Side-chain preferences at the surface of a bacterial globin

A tryptophan lies within the binding site on this bacterial globin, between a patch of hydrophobic helical residues and an extended stretch near the N terminus. The binder is a helical miniprotein of 81 residues. Every structure and binding outcome described here is a computational prediction, and none has been measured.

Target sequence: MTAVDSASEAVVVEATPYELIGGEAGVRRLADRFYAIMDEEPDASRIRAMHGADLSPIRQLLFEFLSGWLGGPALYFERAEHRCIMSAHRPYPIGEAERDEWMTCMRRAMFDCDITGDMYDLLDRAFLRMANAFRTRPAG

Starting binder sequence: DEIELDEEARRILREFEPFVRRLVERLSGGRDDEELEELVKKNLIAGGEVWEVVFKLDDKLSYKEIRRLVDEIIRRVIRER

Backbone model:
């Protein structure tokens, strides 16, 4: 079976991405690497500028969000007073350039975490779908 | 049965259901209901379809309520196969 046929075919998984990338430790490593890259990378300056100087709080939130997103404990969403994730992004001017910077940081973080092959392709597609959903600007 | 749904929430769940039907059809062969439910859930999470429902309903319903509704749809579609 091809990995992707057009509209209705996708790679079938037998375990959650959470399990496959190493559970809590794997997700934490991914969140840590993502923000380290955003902080280091000149080509991620647009999205870096949307964050405060201290990335520790947002790094924890990303870990909690990804935990549930990938099929583990829904840490972010089970917080008694979590903010709706879509509403949290609405105030920011997130266009194609910002989405691409986000994806660059995530792709490099996945590589650094030894996420390769079919798992990389699956997660890349899922992350791109999510990053597009958070766009607030089509162009300009 | 206790979850109250406005028209927008009903629409969101109706739009989710075709993804469930496609996966159930694709993954049915030789699997009992419990095995199929588990596999369908994993693939709807991996594909992002569960999270799209969660994102769209997060301002209306708790996460537990949303997951219960999603699980009920999956089970119903499996029963109807």
């Amino acid at each position: 079976m091809t990995a992707v046929d057009s509209a209705s075919e996708a790679v079938v998984v037998e375990a959650t991405p959470y399990e496959l990338i190493g559970g809590e430790a794997g997700v934490r490593r991914l969140a840590d690497r993502f923000y380290a890259i955003m902080d280091e990378e000149p080509d991620a300056s647009r999205i870096r500028a949307m964050h405060g100087a201290d990335l520790s709080p947002i790094r924890q939130l990303l870990f909690e969000f990804l935990s549930g997103w990938l099929g583990g404990p829904a840490l972010y969403f089970e917080r008694a007073e979590h903010r709706c994730i879509m509403s949290a992004h609405r105030p920011y001017p997130i266009g194609e350039a910002e989405r691409d910077e986000w994806m660059t940081c995530m792709r490099r973080a996945m590589f650094d975490c030894d996420i390769t092959g079919d798992m990389y392709d699956l997660l890349d597609r899922a992350f791109l779908r999510m990053a597009n959903a958070f766009r607030t600007r089509p162009a300009g | 049965d206790e979850i109250e749904l406005d028209e927008e929430a009903r629409r969101i769940l109706r739009e989710f259901e075709p993804f469930v039907r496609r996966l159930v059809e694709r993954l049915s062969g030789g699997r009992d209901d419990e095995e199929l439910e588990e596999l369908v859930k994993k693939n709807l999470i991996a594909g992002g379809e569960v999270w799209e429902v969660v994102f769209k309903l997060d301002d209306k319903l708790s996460y537990k309520e949303i997951r219960r509704l999603v699980d009920e749809i999956i089970r119903r579609v499996i029963r109807e196969r």

Initially, the binder's first two helices follow the target's N-terminal stretch, while its third lies against the target's Trp69, Phe77 and neighbouring hydrophobic residues. Each trial makes one or more replacements in the baseline, the best design so far, and is compared with it.

The first trial combines L39Y, G48S and D58P. Binder Leu39 rests on target Glu14, Gly48 grazes Arg129, and Asp58 hydrogen bonds to His82 beside Cys84. According to the prediction, these replacements make the binder far worse at holding the target. No reliable pose emerges. Proline may disturb the third helix as well as removing the hydrogen bond, although its effect is not isolated.

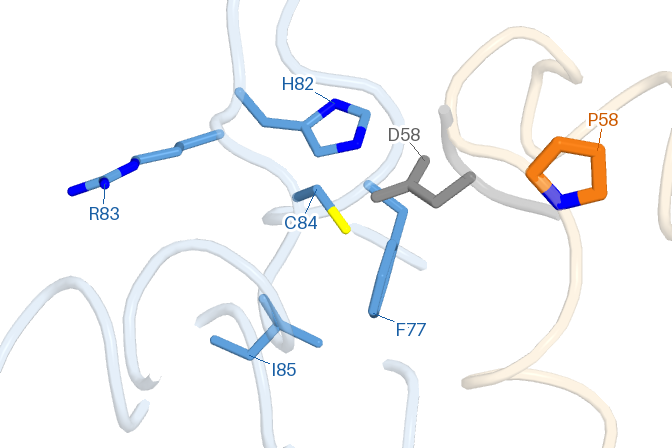
D58P overlaid on the baseline pose near target His82 and Cys84, with the old side chain gray, the new one orange and target residues blue. In every panel, a dashed line is a polar contact in that particular model; the text goes by what most predictions agree on, which may be fewer bonds.

The next trial makes K42L, I45L and E49A. Binder Lys42 hydrogen bonds to the backbone of target Glu14 and lies against Ala15, Ile45 brushes Trp69, Leu70 and Gly71, and Glu49 has no steady partner. The variant is predicted to bind much less avidly than the baseline. Its placement is uncertain, and any of the replacements could be responsible.

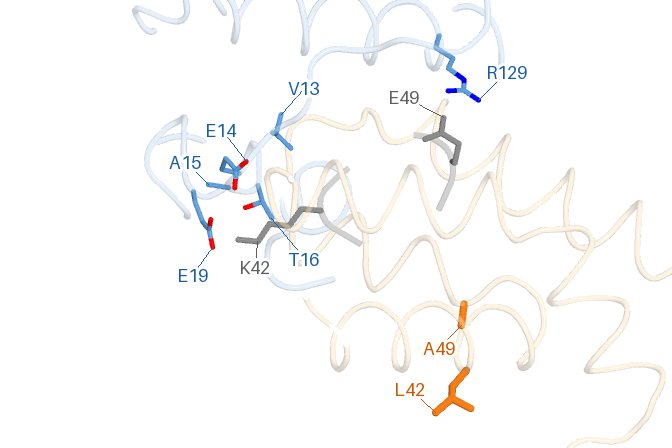
K42L and E49A overlaid on the baseline pose, with target Glu14, Ala15 and Arg129.

W51Y alters a third-helix residue that packs against target Gly68, Trp69 and Phe77 and hydrogen bonds to the Trp69 backbone. Per the model, binding moves upward. Tyr51 keeps those neighbours but bonds to the Gly68 backbone instead, and binder Ala46 gains contact with target Leu122. The smaller ring may let the binder settle more closely. This variant becomes the baseline.

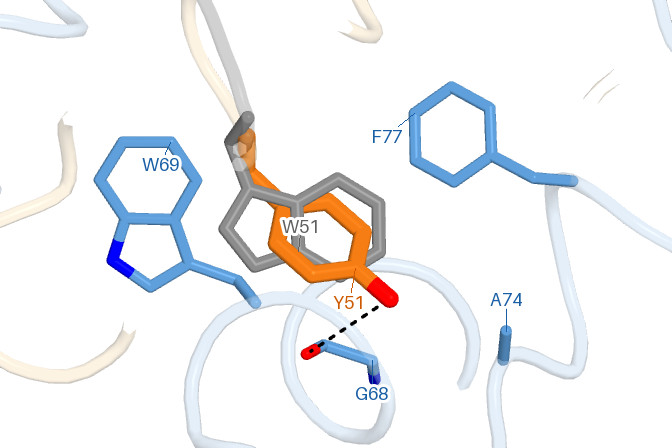
W51Y beside target Gly68, Trp69 and Phe77.

R22K, E49R and K56R are tried together. Binder Arg22 lightly touches target Ala7 and Ser8, Lys56 grazes Met86, and Glu49 now forms a salt bridge with Arg129. The combination is expected to lower affinity sharply. The model cannot place the variant with confidence. Repulsion between the new Arg49 and target Arg129 is a plausible cause, though the other replacements may contribute.

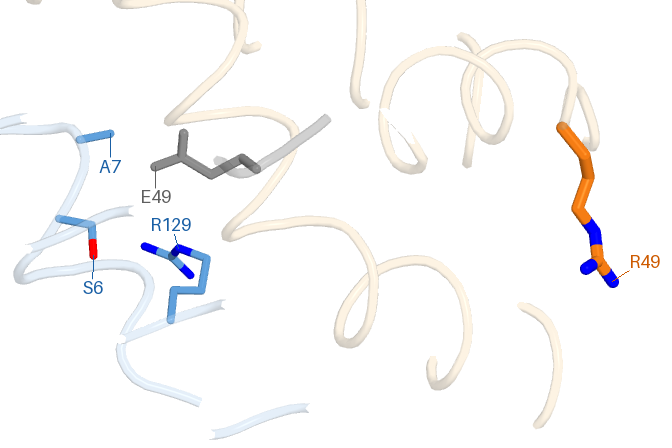
E49R overlaid on the baseline pose near target Ser6, Ala7 and Arg129.

E15K reverses the charge of a first-helix residue with no steady target contact. The prediction leaves the binder about as good at holding the target as before. Lys15 also finds no lasting partner, which probably explains the indifference, and the baseline stays.

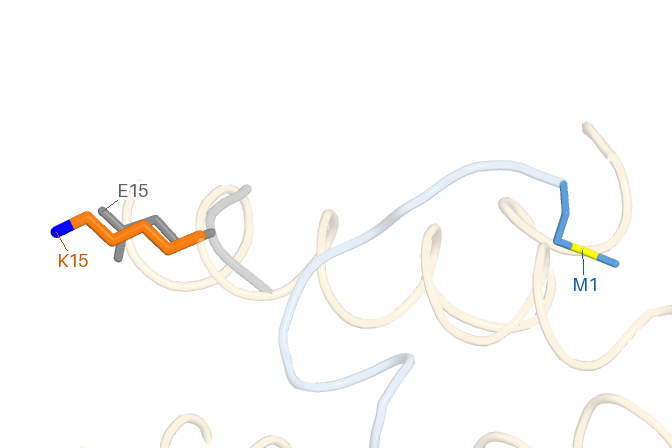
E15K shown with target Met1.

D58F replaces the binder aspartate that hydrogen bonds to target His82 and also contacts Phe77 and Cys84. This variant is predicted to bind far less avidly than the baseline, and it has no dependable pose. Phenylalanine cannot supply the hydrogen bond and needs more room. Together with the proline result, this suggests that the position suits a small polar side chain.

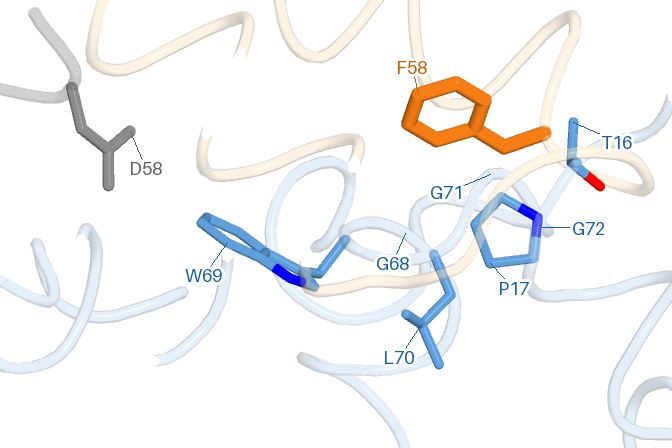
D58F overlaid on the baseline pose, with target Pro17, Trp69 and Leu70 among the residues drawn.

Another trial joins E15P, R22M and I45L. Binder Glu15 has no steady contact, Arg22 skims target Ala7 and Ser8, and Ile45 skims Trp69 through Gly71. Modelled binding falls steeply. With no trustworthy complex to inspect, the cause is open: proline could distort the first helix, and I45L has already appeared in one unfavourable combination.

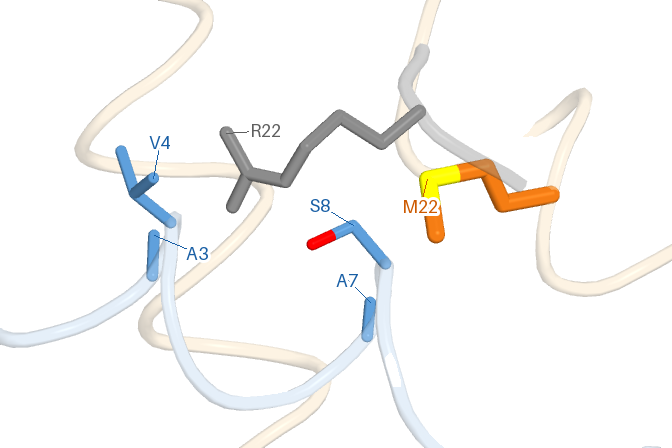
R22M overlaid on the baseline pose near target Val4, Ala7 and Ser8.

R22M is next paired with K42I and E52D. Beyond the light contacts of binder Arg22, these affect the hydrogen bond from Lys42 to the target's Glu14 backbone and the salt bridge from Glu52 to Arg129. The set is expected to reduce affinity greatly, and no convincing pose is found. Isoleucine has no polar side-chain group and aspartate has a shorter reach than glutamate, so both links may suffer.

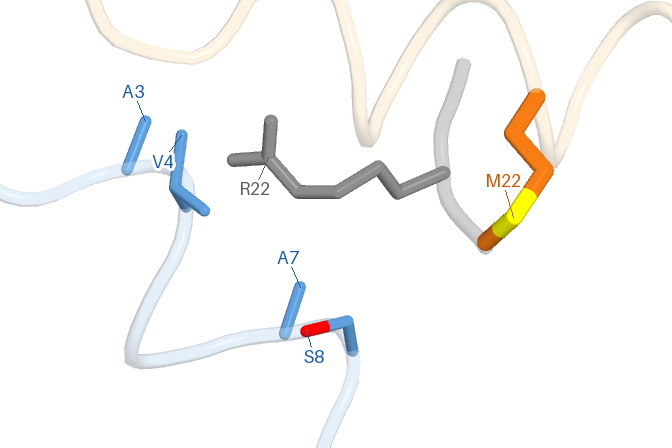
R22M overlaid on the baseline pose alongside target Ala3, Val4, Ala7 and Ser8.

K42S, G47D and F55R follow. Binder Lys42 holds the target's Glu14 backbone, the Gly47 backbone bonds to Arg129, and Phe55 sits among Phe65, Trp69, Phe77, Ile85, Met86, Met130 and Phe134. The prediction makes this binder much worse at holding the target. Its position is unresolved. Burying arginine in so hydrophobic a pocket would be costly, although the trial does not single it out.

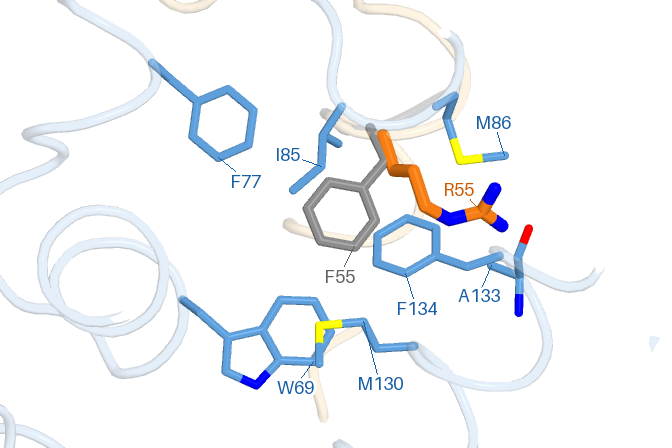
F55R overlaid on the baseline pose among target Phe77, Ile85, Met86, Met130 and Phe134.

I45L is then made alone, at the second-helix position that only brushes target Trp69, Leu70 and Gly71. The variant is expected to bind far less avidly than the baseline, again without a reliable pose. Such light contacts do not explain the loss, though isoleucine's branching near the backbone may matter for local packing. This replacement could account for both earlier combinations containing it, so those say little about their other members.

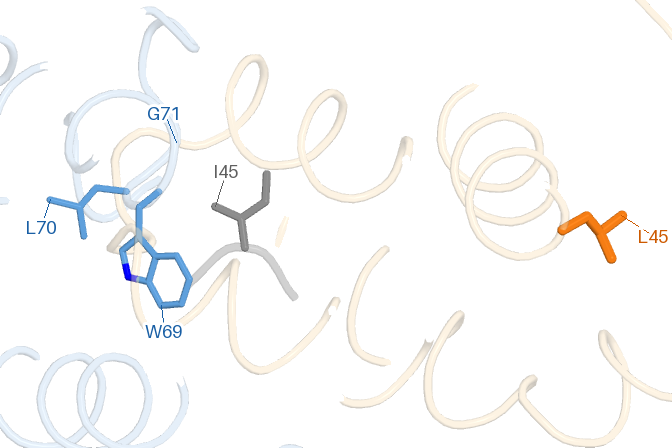
I45L overlaid on the baseline pose beside target Trp69, Leu70 and Gly71.

E49V replaces the binder glutamate that lies against target Arg129 and forms a salt bridge with it. Per the model, binding improves. Val49 has no steady target contact, while binder Ile45 now packs on Gly71; Glu52 loses its packing against Arg129, and Asp58 its packing against Phe77. These shifts do not clearly explain the gain, but the salt bridge from position 49 appears dispensable. The replacement joins Tyr51 in the baseline.

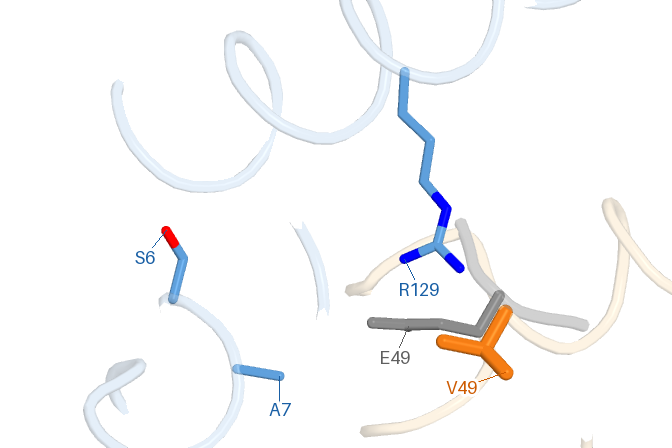
E49V near target Ser6, Ala7 and Arg129.

L27M changes a first-helix leucine resting on target Val12. It is expected to lower affinity. Methionine reaches the same valine, so the contacts offer no explanation, although its greater flexibility may make for a less settled fit.

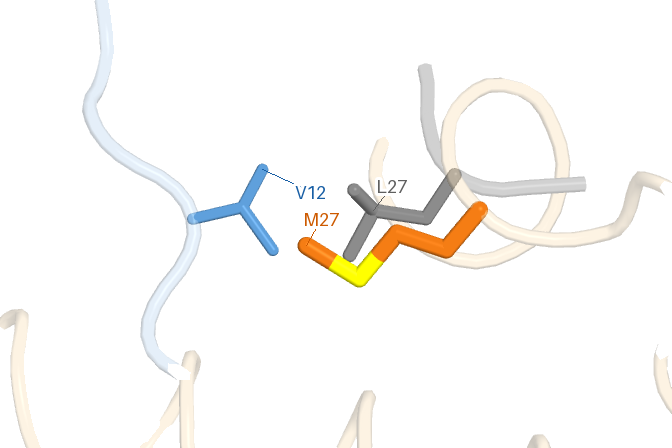
L27M against target Val12.

Y51R replaces the binder tyrosine that packs on target Gly68, Trp69 and Phe77 and bonds to the Gly68 backbone. According to the prediction, the binder becomes far worse at holding the target. The pose shifts, and Arg51 retains only Trp69. Binder Ala46 loses target Leu122, and Phe55 loses Phe65 and Phe77. An aromatic ring here probably helps seat the neighbouring residues in a way that a flexible, charged chain cannot.

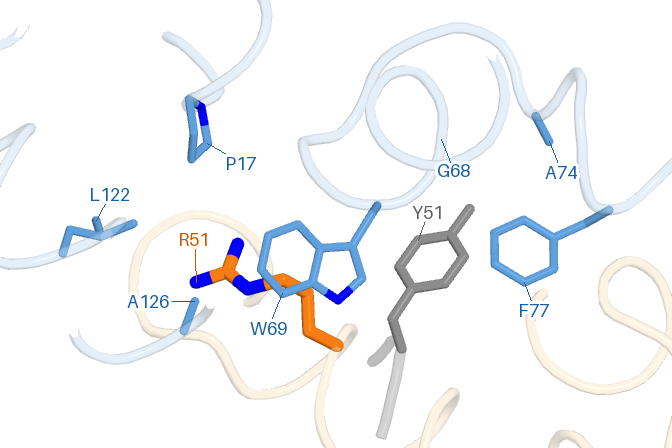
Y51R with target Gly68, Trp69, Phe77 and Leu122.

F19Y, R26F and F55M are introduced together. Binder Phe19 lies on target Val4, Arg26 hydrogen bonds to the Ala10 backbone, and Phe55 fills the hydrophobic pocket. The variant is predicted to bind more avidly than the baseline. Tyr19 keeps Val4 and adds packing and a hydrogen bond with Arg129, while Phe26 lies against Ala7 and Val12. Met55 gives up Trp69 and Phe77 but keeps Phe65, Ile85, Met86, Met130 and Phe134. Binder Leu23, Ala46 and Asp58 also gain contact with target Ala3, Val13 and Phe77, respectively. Fuller coverage of the N-terminal stretch may explain the gain, but credit cannot be divided among the replacements. All three enter the baseline.

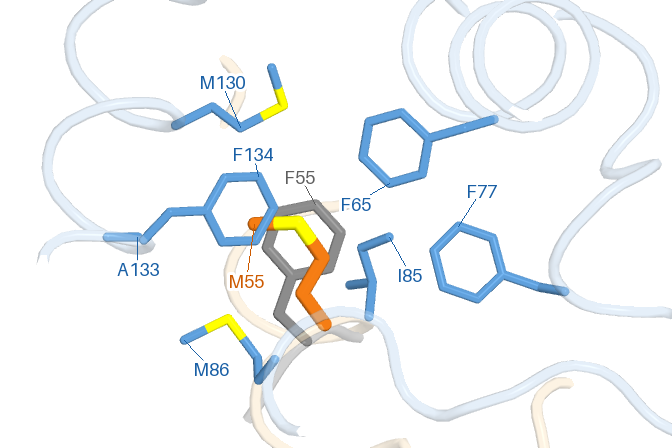
F55M among target Phe65, Ile85, Met86, Met130 and Phe134.

N43R, G47F and Y51F form the next trial. Binder Asn43 packs on target Val12 and bonds to the Val13 backbone, Gly47 grazes Val4, Ala126 and Arg129, and Tyr51 rests on Gly68, Trp69 and Phe77. Modelled binding drops far below the baseline. Phe51 preserves the ring contacts, and Phe47 reaches Leu122 while its backbone bonds to Arg129, but Arg43 finds no steady partner. Binder Leu23 and Phe26 lose their contacts with Ala3, Ala7 and Val12. The N-terminal stretch seems to loosen, perhaps through loss of the asparagine or crowding at position 47.

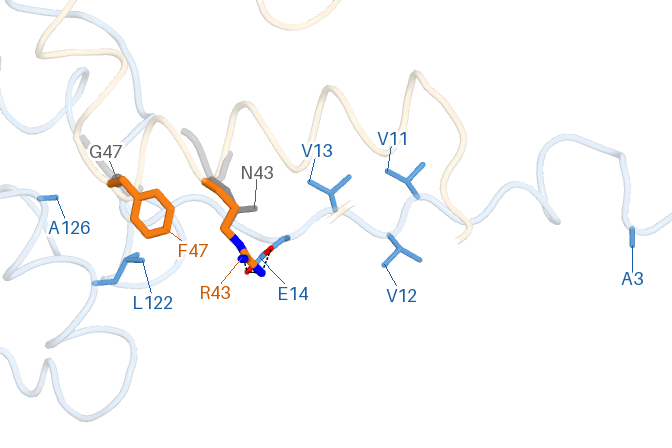
N43R and G47F with target Val12, Val13, Leu122 and Ala126.

I45N replaces the binder isoleucine, which now packs on target Leu70 and Gly71. It is expected to lower affinity greatly. Asn45 only grazes Trp69, and although binder Arg22 gains a salt bridge with target Asp5, Leu23 loses Ala3 and Phe26 loses Ala7. Since leucine is also unfavourable here, the position probably depends on isoleucine's shape and not simply on being hydrophobic.

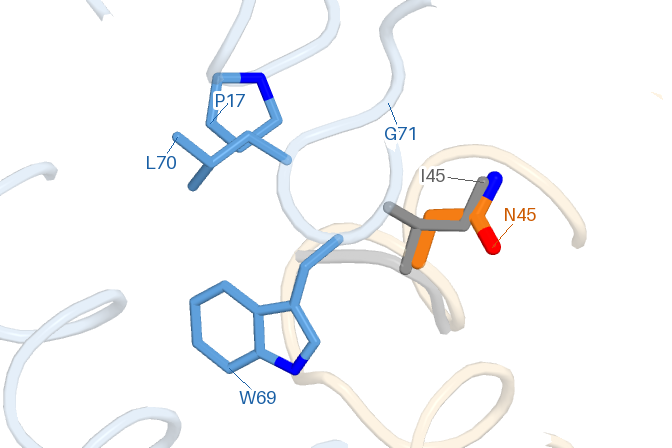
I45N beside target Trp69, Leu70 and Gly71.

The best design overall carries F19Y, R26F, E49V, W51Y and F55M. It has a confidently modelled interface and is predicted to bind far better than the starting design.

Final binder sequence: DEIELDEEARRILREFEPYVRRLVEFLSGGRDDEELEELVKKNLIAGGVVYEVVMKLDDKLSYKEIRRLVDEIIRRVIRER

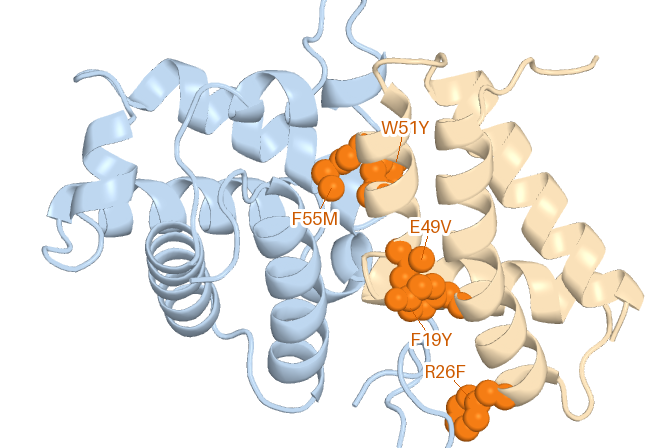
The whole final complex, with the target pale blue, the binder pale orange and side chains that differ from the start as orange spheres.

The predictions favour a binder that covers both the target's hydrophobic patch and its N-terminal stretch. At the patch, they favour tyrosine at binder position 51 against Gly68, Trp69 and Phe77, a nonpolar residue such as methionine at 55, isoleucine at 45, and aspartate at 58 to meet His82. Along the stretch, the best model uses binder Tyr19, Leu23, Phe26 and Leu27 to cover small hydrophobic target residues, with Lys42 and Asn43 bonding to the backbone. Target Arg129 is met by binder Tyr19 and Glu52, and valine is preferred to a further glutamate at 49. The predictions disfavour arginine at 51, phenylalanine at 58, leucine or asparagine at 45, and methionine at 27. With less certainty, since these are tried only in combinations, they also argue against helical prolines, arginine at 43, 49 or 55, and larger residues in place of Gly47.